User: This site on a bacterial heme NO-binding domain-containing protein mixes greasy helical surfaces with charged side chains and exposed backbone. How does a minibinder cover the first while satisfying the rest?

Target: MKGVVFTEFLEMVDDKFSPEIAERIIDNADLASNGAYTAVGTYDHTELVKLVVNLAAETGAEVPDLVRTFGEHFFHRLVAIYPHFVNDDQDVFAFLESVENYIHIEVRKLYPDADLPSVKTERPGDGQLVVTYESKRCLADAAHGLILGCLDHFKVKDKVSIDRQDESEGKGSRVRFNLSKAA

Starting binder: QRNRKTFLEKVQESPDLRKQFVKILEESEGLPLKQVMARVRKWVRENFEEDSEEEEEDLMRYFFLVDTYRSF

In silico complex, binder last:
């Protein structure tokens, strides 16, 4: 997992909770990195799990809710870092449909053997989109947050409902997100 | 019509340039971003006639986007 994921998570904790909570969750996690992340560094994903678990203990929030909140925050950060990733004139469903094809092509040019998440889409009817997240990393709550951040960016968060169905027995490794435009 | 391809466009079109760029970043694991950018700038000077800080930064942003996606 790249260090930018960790630095953005800790910046979110600092902003949404406090610097003191951010420091305590690091100090109490017994991290191999000691919380000294660089954006281009590579670190074990279990360090993120440890930080989120400690944040849940500090705040009383549920782990899935914190991961979803982070995903929402992180989408806005991706747009800030790489503004050409999103075309604001595009329909939000058309954007979501384009994500897998665009990103997988570019990742495979650099890393031909990469094990990538699946983000398949289908249109069951007018004003409806199904986004299916599948990955052995079990980060469906992060995917949920990324979709929410996307809806917020396109200014349609209050106009699109999300219903989810976990097809992986609660593991979060295969989850369907049913998006519906409100009338 | 534009007469010059950007550094990013040239990298996206060339398997050899992509391999070289990935190698620089792999060898830079754990370095501060300023040191990574210095290595990228040196590589740009060896492979491109132009010198553009903005296009160097666009290469890094592209790589960060790709690496972030692999994290999920």

Advisor: It has to balance close packing against the cost of burying polar groups. All structures and binding effects here are computed, not measured. Each variant is compared with the baseline, the best design so far.

User: What does Arg18Asp do?

Advisor: It ranks far lower and is dropped. Arg18, in binder helix 2, lies against target Lys109 and Leu110 and hydrogen-bonds to the Lys109 backbone. Aspartate is probably too short to cover that patch, but the variant has no reliable pose to check.

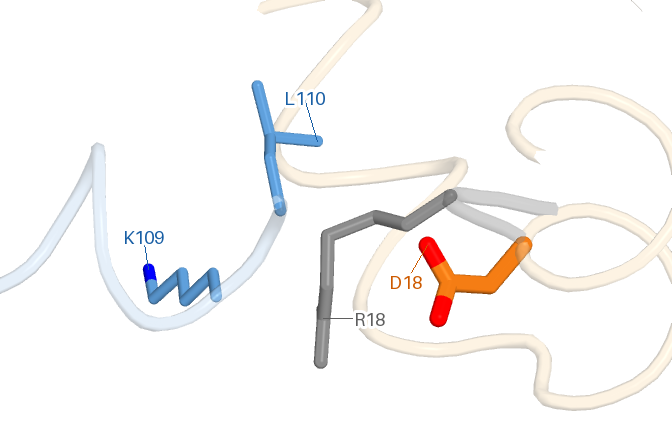
Arg18Asp, overlaid on the baseline pose, with the old side chain gray, the new one orange and target Lys109 and Leu110 blue. The close-ups each come from a single predicted structure, whose polar contacts are dashed; the description keeps to bonds found in a majority of the models.

User: And Arg18Glu with Leu65Tyr?

Advisor: The pair is predicted to bind worse, so the baseline stays. Besides reversing the charge at 18, it enlarges a helix 4 leucine nestled among target Tyr82, Phe85 and Ile103. Crowding is plausible, though the placement is uncertain and either mutation could be responsible.

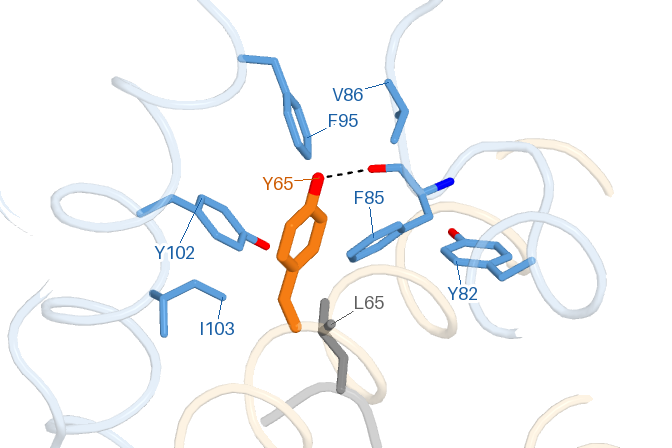
Leu65Tyr among target Tyr82, Phe85 and Ile103.

User: What about Phe63Ile?

Advisor: The modelled interaction gets much stronger, making this the new baseline. Phe63, in helix 4, rests on target Tyr111, whereas isoleucine only grazes Leu110. Binder Phe64 gains contact with target Glu8, and binder Arg70 with target Lys2. Removing the ring may let its neighbours settle better.

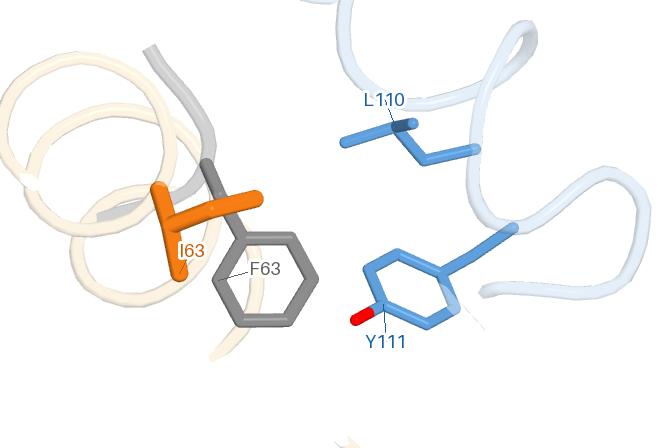
Phe63Ile beside target Leu110 and Tyr111.

User: How does Glu29Leu with Tyr62Lys fare?

Advisor: It is expected to be a much weaker binder and is discarded. The binder's loop residue Glu29 forms a salt bridge with target Lys2 and hydrogen-bonds to Thr42, which a leucine side chain cannot do. Binder Tyr62 hydrogen-bonds to target Glu106 and covers Leu110. No dependable pose emerges, and the mutations' effects cannot be separated.

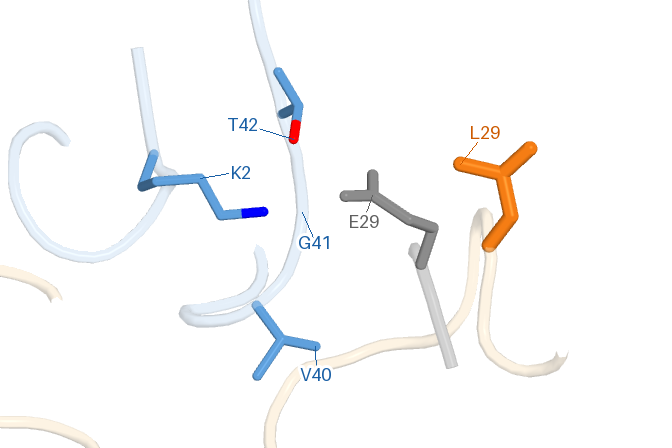
Glu29Leu, overlaid on the baseline pose, near target Lys2 and Thr42.

User: Val22Glu with Phe72Leu?

Advisor: This ranks far lower, with no trustworthy pose, and is set aside. Binder Val22 sits on target Leu110 and Tyr111, while the terminal Phe72 meets target Phe74 and Leu139. Burying a charge at the first site or underfilling the second could explain it.

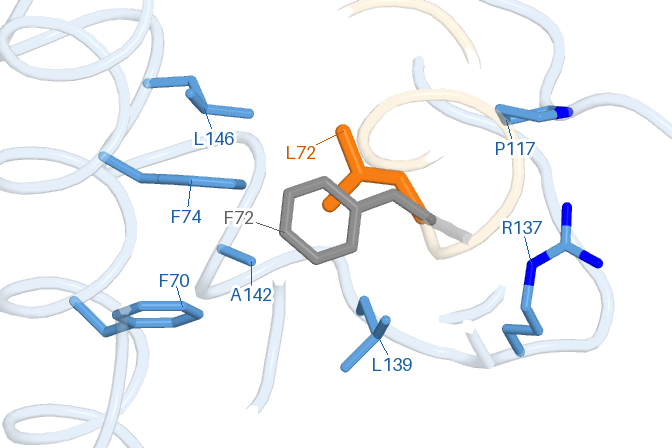
Phe72Leu near target Phe70, Phe74 and Leu139.

User: What happens with Arg70Lys?

Advisor: It is predicted to diminish binding, so arginine stays. In helix 4, Arg70 touches target Val107, Tyr111 and, despite their like charges, Lys2. Lysine keeps Tyr111 and the backbone bond to target Arg137, but trades the others for Ala114 and Leu116. Arginine's shape seems to matter beyond its charge.

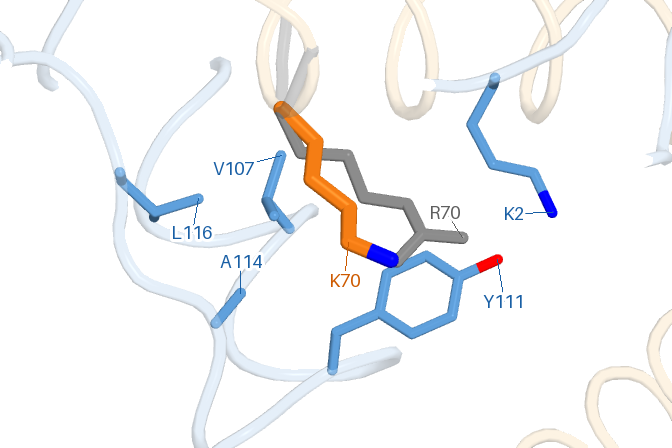
Arg70Lys among target Lys2, Val107, Tyr111 and Leu116.

User: And Val66Tyr with Asp67Tyr?

Advisor: The modelled interaction gets much weaker, and neither is kept. Binder Val66 fits against target Val107, Leu110 and Tyr111, and binder Asp67 against target Lys2. Adjacent large rings may overfill this space, although the variant cannot be placed with confidence.

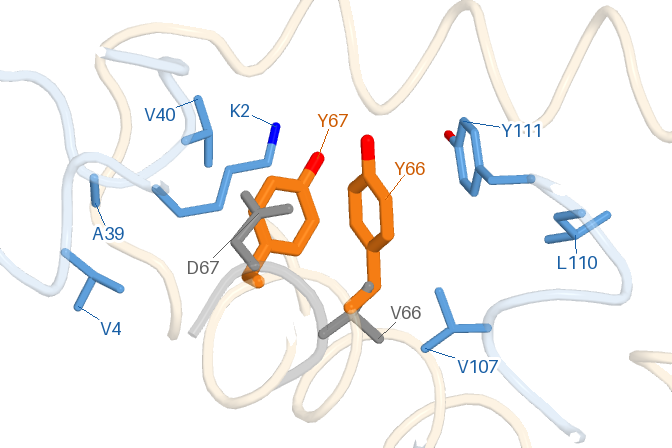
Val66Tyr and Asp67Tyr near target Lys2, Val107, Leu110 and Tyr111.

User: What does Tyr69Ser do?

Advisor: It is predicted to bind far worse, so tyrosine remains. Binder Tyr69 lies among target Ile103, His104, Leu116 and Pro117, hydrogen-bonding to His104 and the Pro117 backbone. The new pose is unresolved, but serine probably cannot fill that pocket or carry its hydroxyl as far.

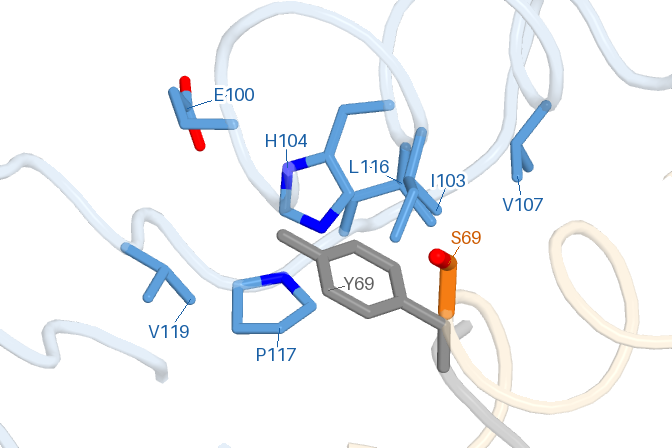
Tyr69Ser among target Ile103, His104, Leu116 and Pro117.

User: Asp67Leu together with Arg70Gln?

Advisor: That ranks far lower and is dropped. Both original residues contact target Lys2; Leu67 now only brushes it, and Gln70 scarcely reaches target Leu116. The binder shifts, and its Arg18 leaves target Lys109. The original pair may help position helix 4.

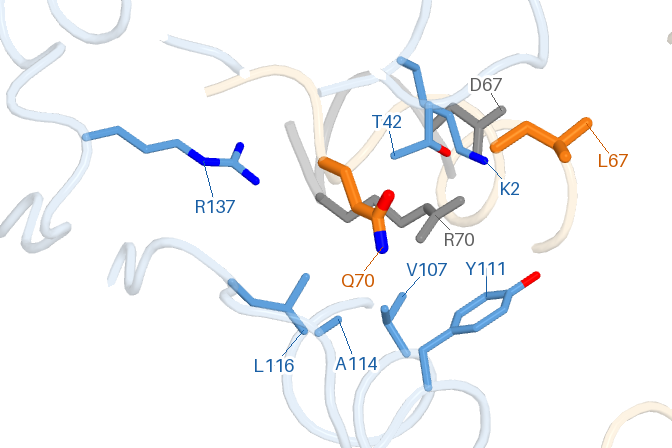
Arg70Gln and Asp67Leu near target Lys2, Tyr111 and Leu116.

User: What if Arg70Gln comes with Thr68Val?

Advisor: The variant is expected to be a weaker binder, leaving the baseline unchanged. Valine keeps threonine's contacts with target Phe74 and Leu78, but glutamine loses Lys2 and Val107. Binder Glu29 also loses its salt bridge. The contacts point toward position 70 without isolating it.

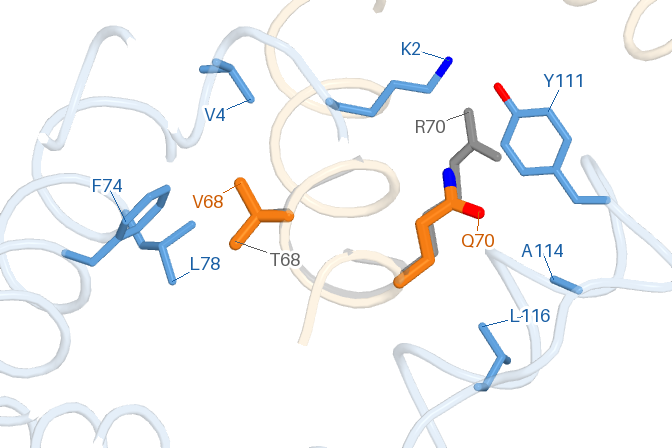
Arg70Gln and Thr68Val near target Lys2, Phe74, Leu78 and Tyr111.

User: How about Ser71Asn?

Advisor: It is predicted to diminish binding sharply, so serine stays. Both side chains touch target Met1, but asparagine loses the hydrogen bond to the Lys2 backbone. Binder Phe64 also leaves target Val4, Glu8 and Phe74 for Val40. This end of helix 4 seems to suit a small hydrogen-bonding group.

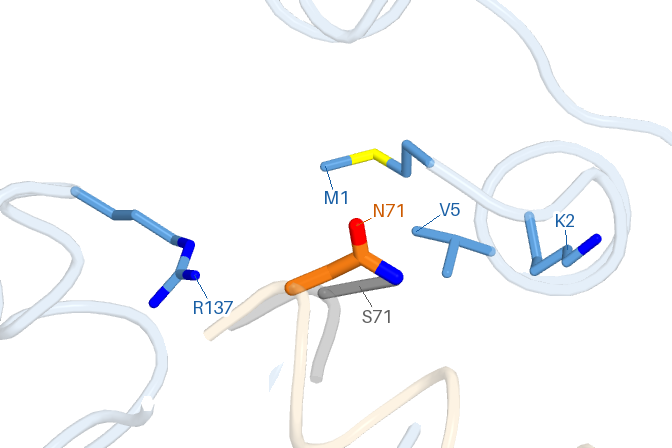
Ser71Asn beside target Met1 and Lys2.

User: Arg18Tyr with Leu31Val?

Advisor: This ranks far lower and is not kept. A rigid ring replaces the flexible arginine along target Lys109 and Leu110, while the binder's loop residue Leu31 only skims target Thr38 and Val40. Position 18 is the likelier cause, but there is no reliable pose to support that inference.

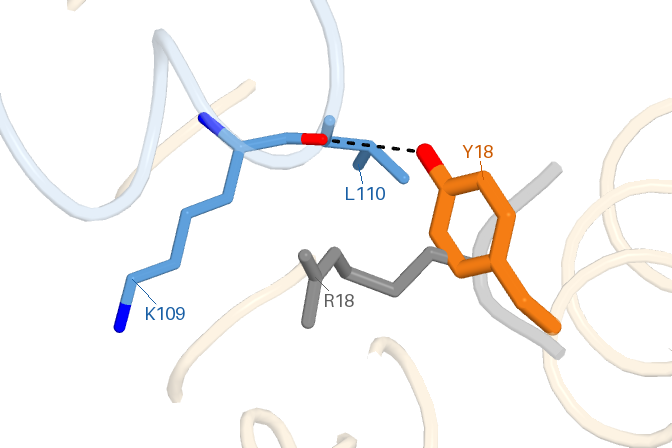
Arg18Tyr beside target Lys109 and Leu110.

User: What about Leu25Met with Gly30Asp?

Advisor: The pair is predicted to bind better and joins the baseline. In helix 2, Leu25 hardly reaches target Val40, whereas the longer methionine rests against it. Binder Asp30, like glycine, only grazes target Thr38, but the neighbouring Glu29 backbone gains a hydrogen bond to that threonine. Either mutation might contribute.

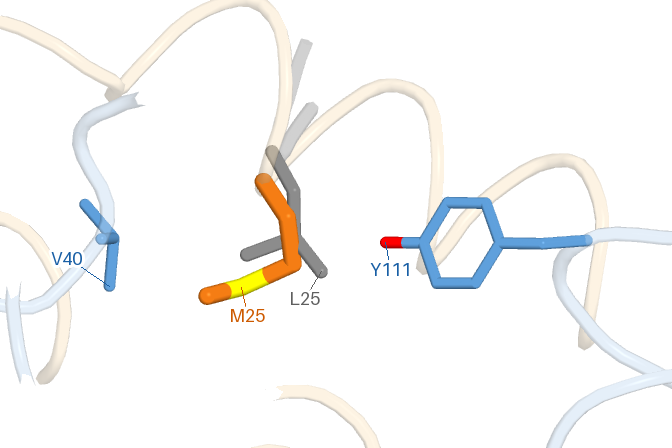
Leu25Met near target Val40 and Tyr111.

User: And Glu56Val with Thr68Ala?

Advisor: This ranks higher, and both carry forward. Position 56 in helix 4 has no lasting target contact either way, and alanine touches target Phe74 as threonine does, so the direct contacts don't explain it. Elsewhere, binder Gln12, Tyr69 and Arg70 gain hydrogen bonds to target Tyr102, Glu100 and Tyr111, respectively, while binder Arg18 loses its own.

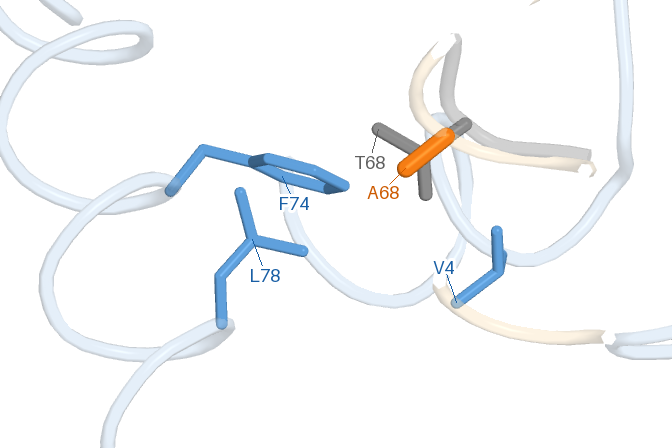
Thr68Ala near target Val4, Phe74 and Leu78.

User: How does Glu29Asp with Arg70Gln fare?

Advisor: The modelled interaction gets weaker, so the baseline holds. The shorter aspartate keeps the backbone bond to target Thr38 but loses the Lys2 salt bridge and Thr42 hydrogen bond. Glutamine gives up target Val107 and the hydrogen bond to Tyr111. Lost reach may matter at either position.

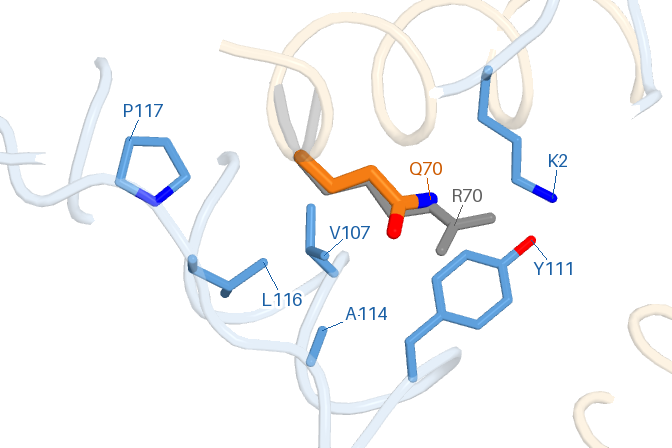
Arg70Gln among target Lys2, Val107 and Tyr111.

User: Arg61Glu with Tyr69Gln?

Advisor: It is predicted to bind far worse and is discarded. In helix 4, Glu61 still touches target Tyr82 but lacks arginine's hydrogen bond to the Ile81 backbone. Gln69 retains only target Ile103 from tyrosine's extensive network. That loss fits the Tyr69Ser result, though both mutations may contribute.

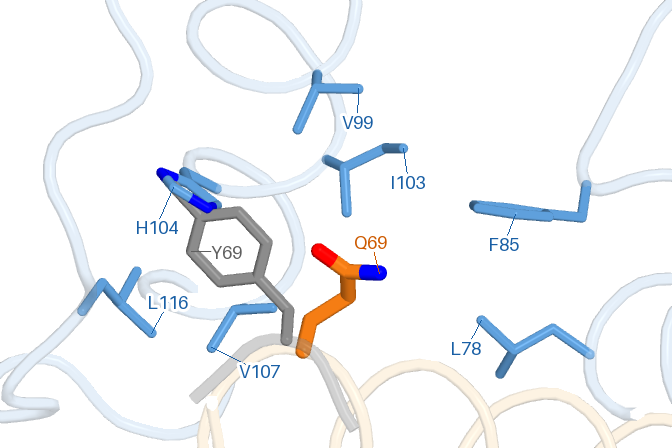
Tyr69Gln among target Ile103, His104, Val107 and Leu116.

User: Which design ranks highest overall?

Advisor: The one carrying Leu25Met, Gly30Asp, Glu56Val, Phe63Ile and Thr68Ala. It ranks far higher than the start, and its interface is predicted with confidence.

Final binder: QRNRKTFLEKVQESPDLRKQFVKIMEESEDLPLKQVMARVRKWVRENFEEDSEEEVEDLMRYIFLVDAYRSF

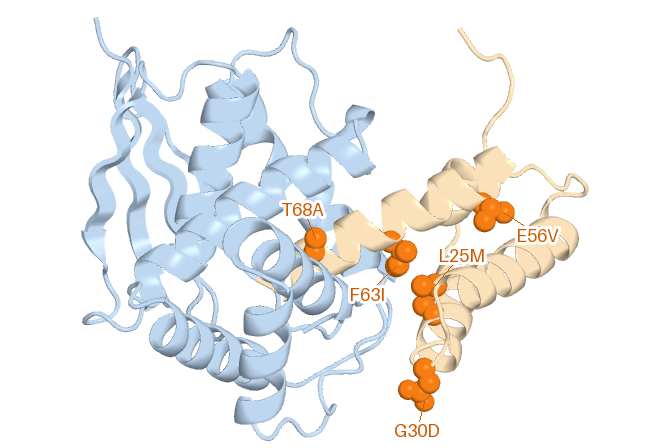
The final complex, with the target pale blue, the binder pale orange and side chains that differ from the start as orange spheres.

User: What does this target want from a binder?

Advisor: The predictions favor an interface carried by helix 4 and its tail. They prefer tyrosine at 69 for packing and hydrogen bonding around target His104, arginine at 70 along target Val107 and Tyr111, and a small serine at 71 against the target Lys2 backbone. At 63, isoleucine is favored over phenylalanine.

Binder Val22, Leu65, Val66 and Phe72 supply nonpolar packing, and Glu29 reaches target Lys2 and Thr42, though these are only varied alongside other mutations. The same caution applies to binder Met25 and Ala68. In helix 2, the predictions favor keeping the long Arg18 beside target Lys109 and Leu110.

They argue against shortening the polar anchors and, less certainly, against putting charge on the greasy patch at target Leu110 or crowding binder positions 65 to 67 with aromatic rings.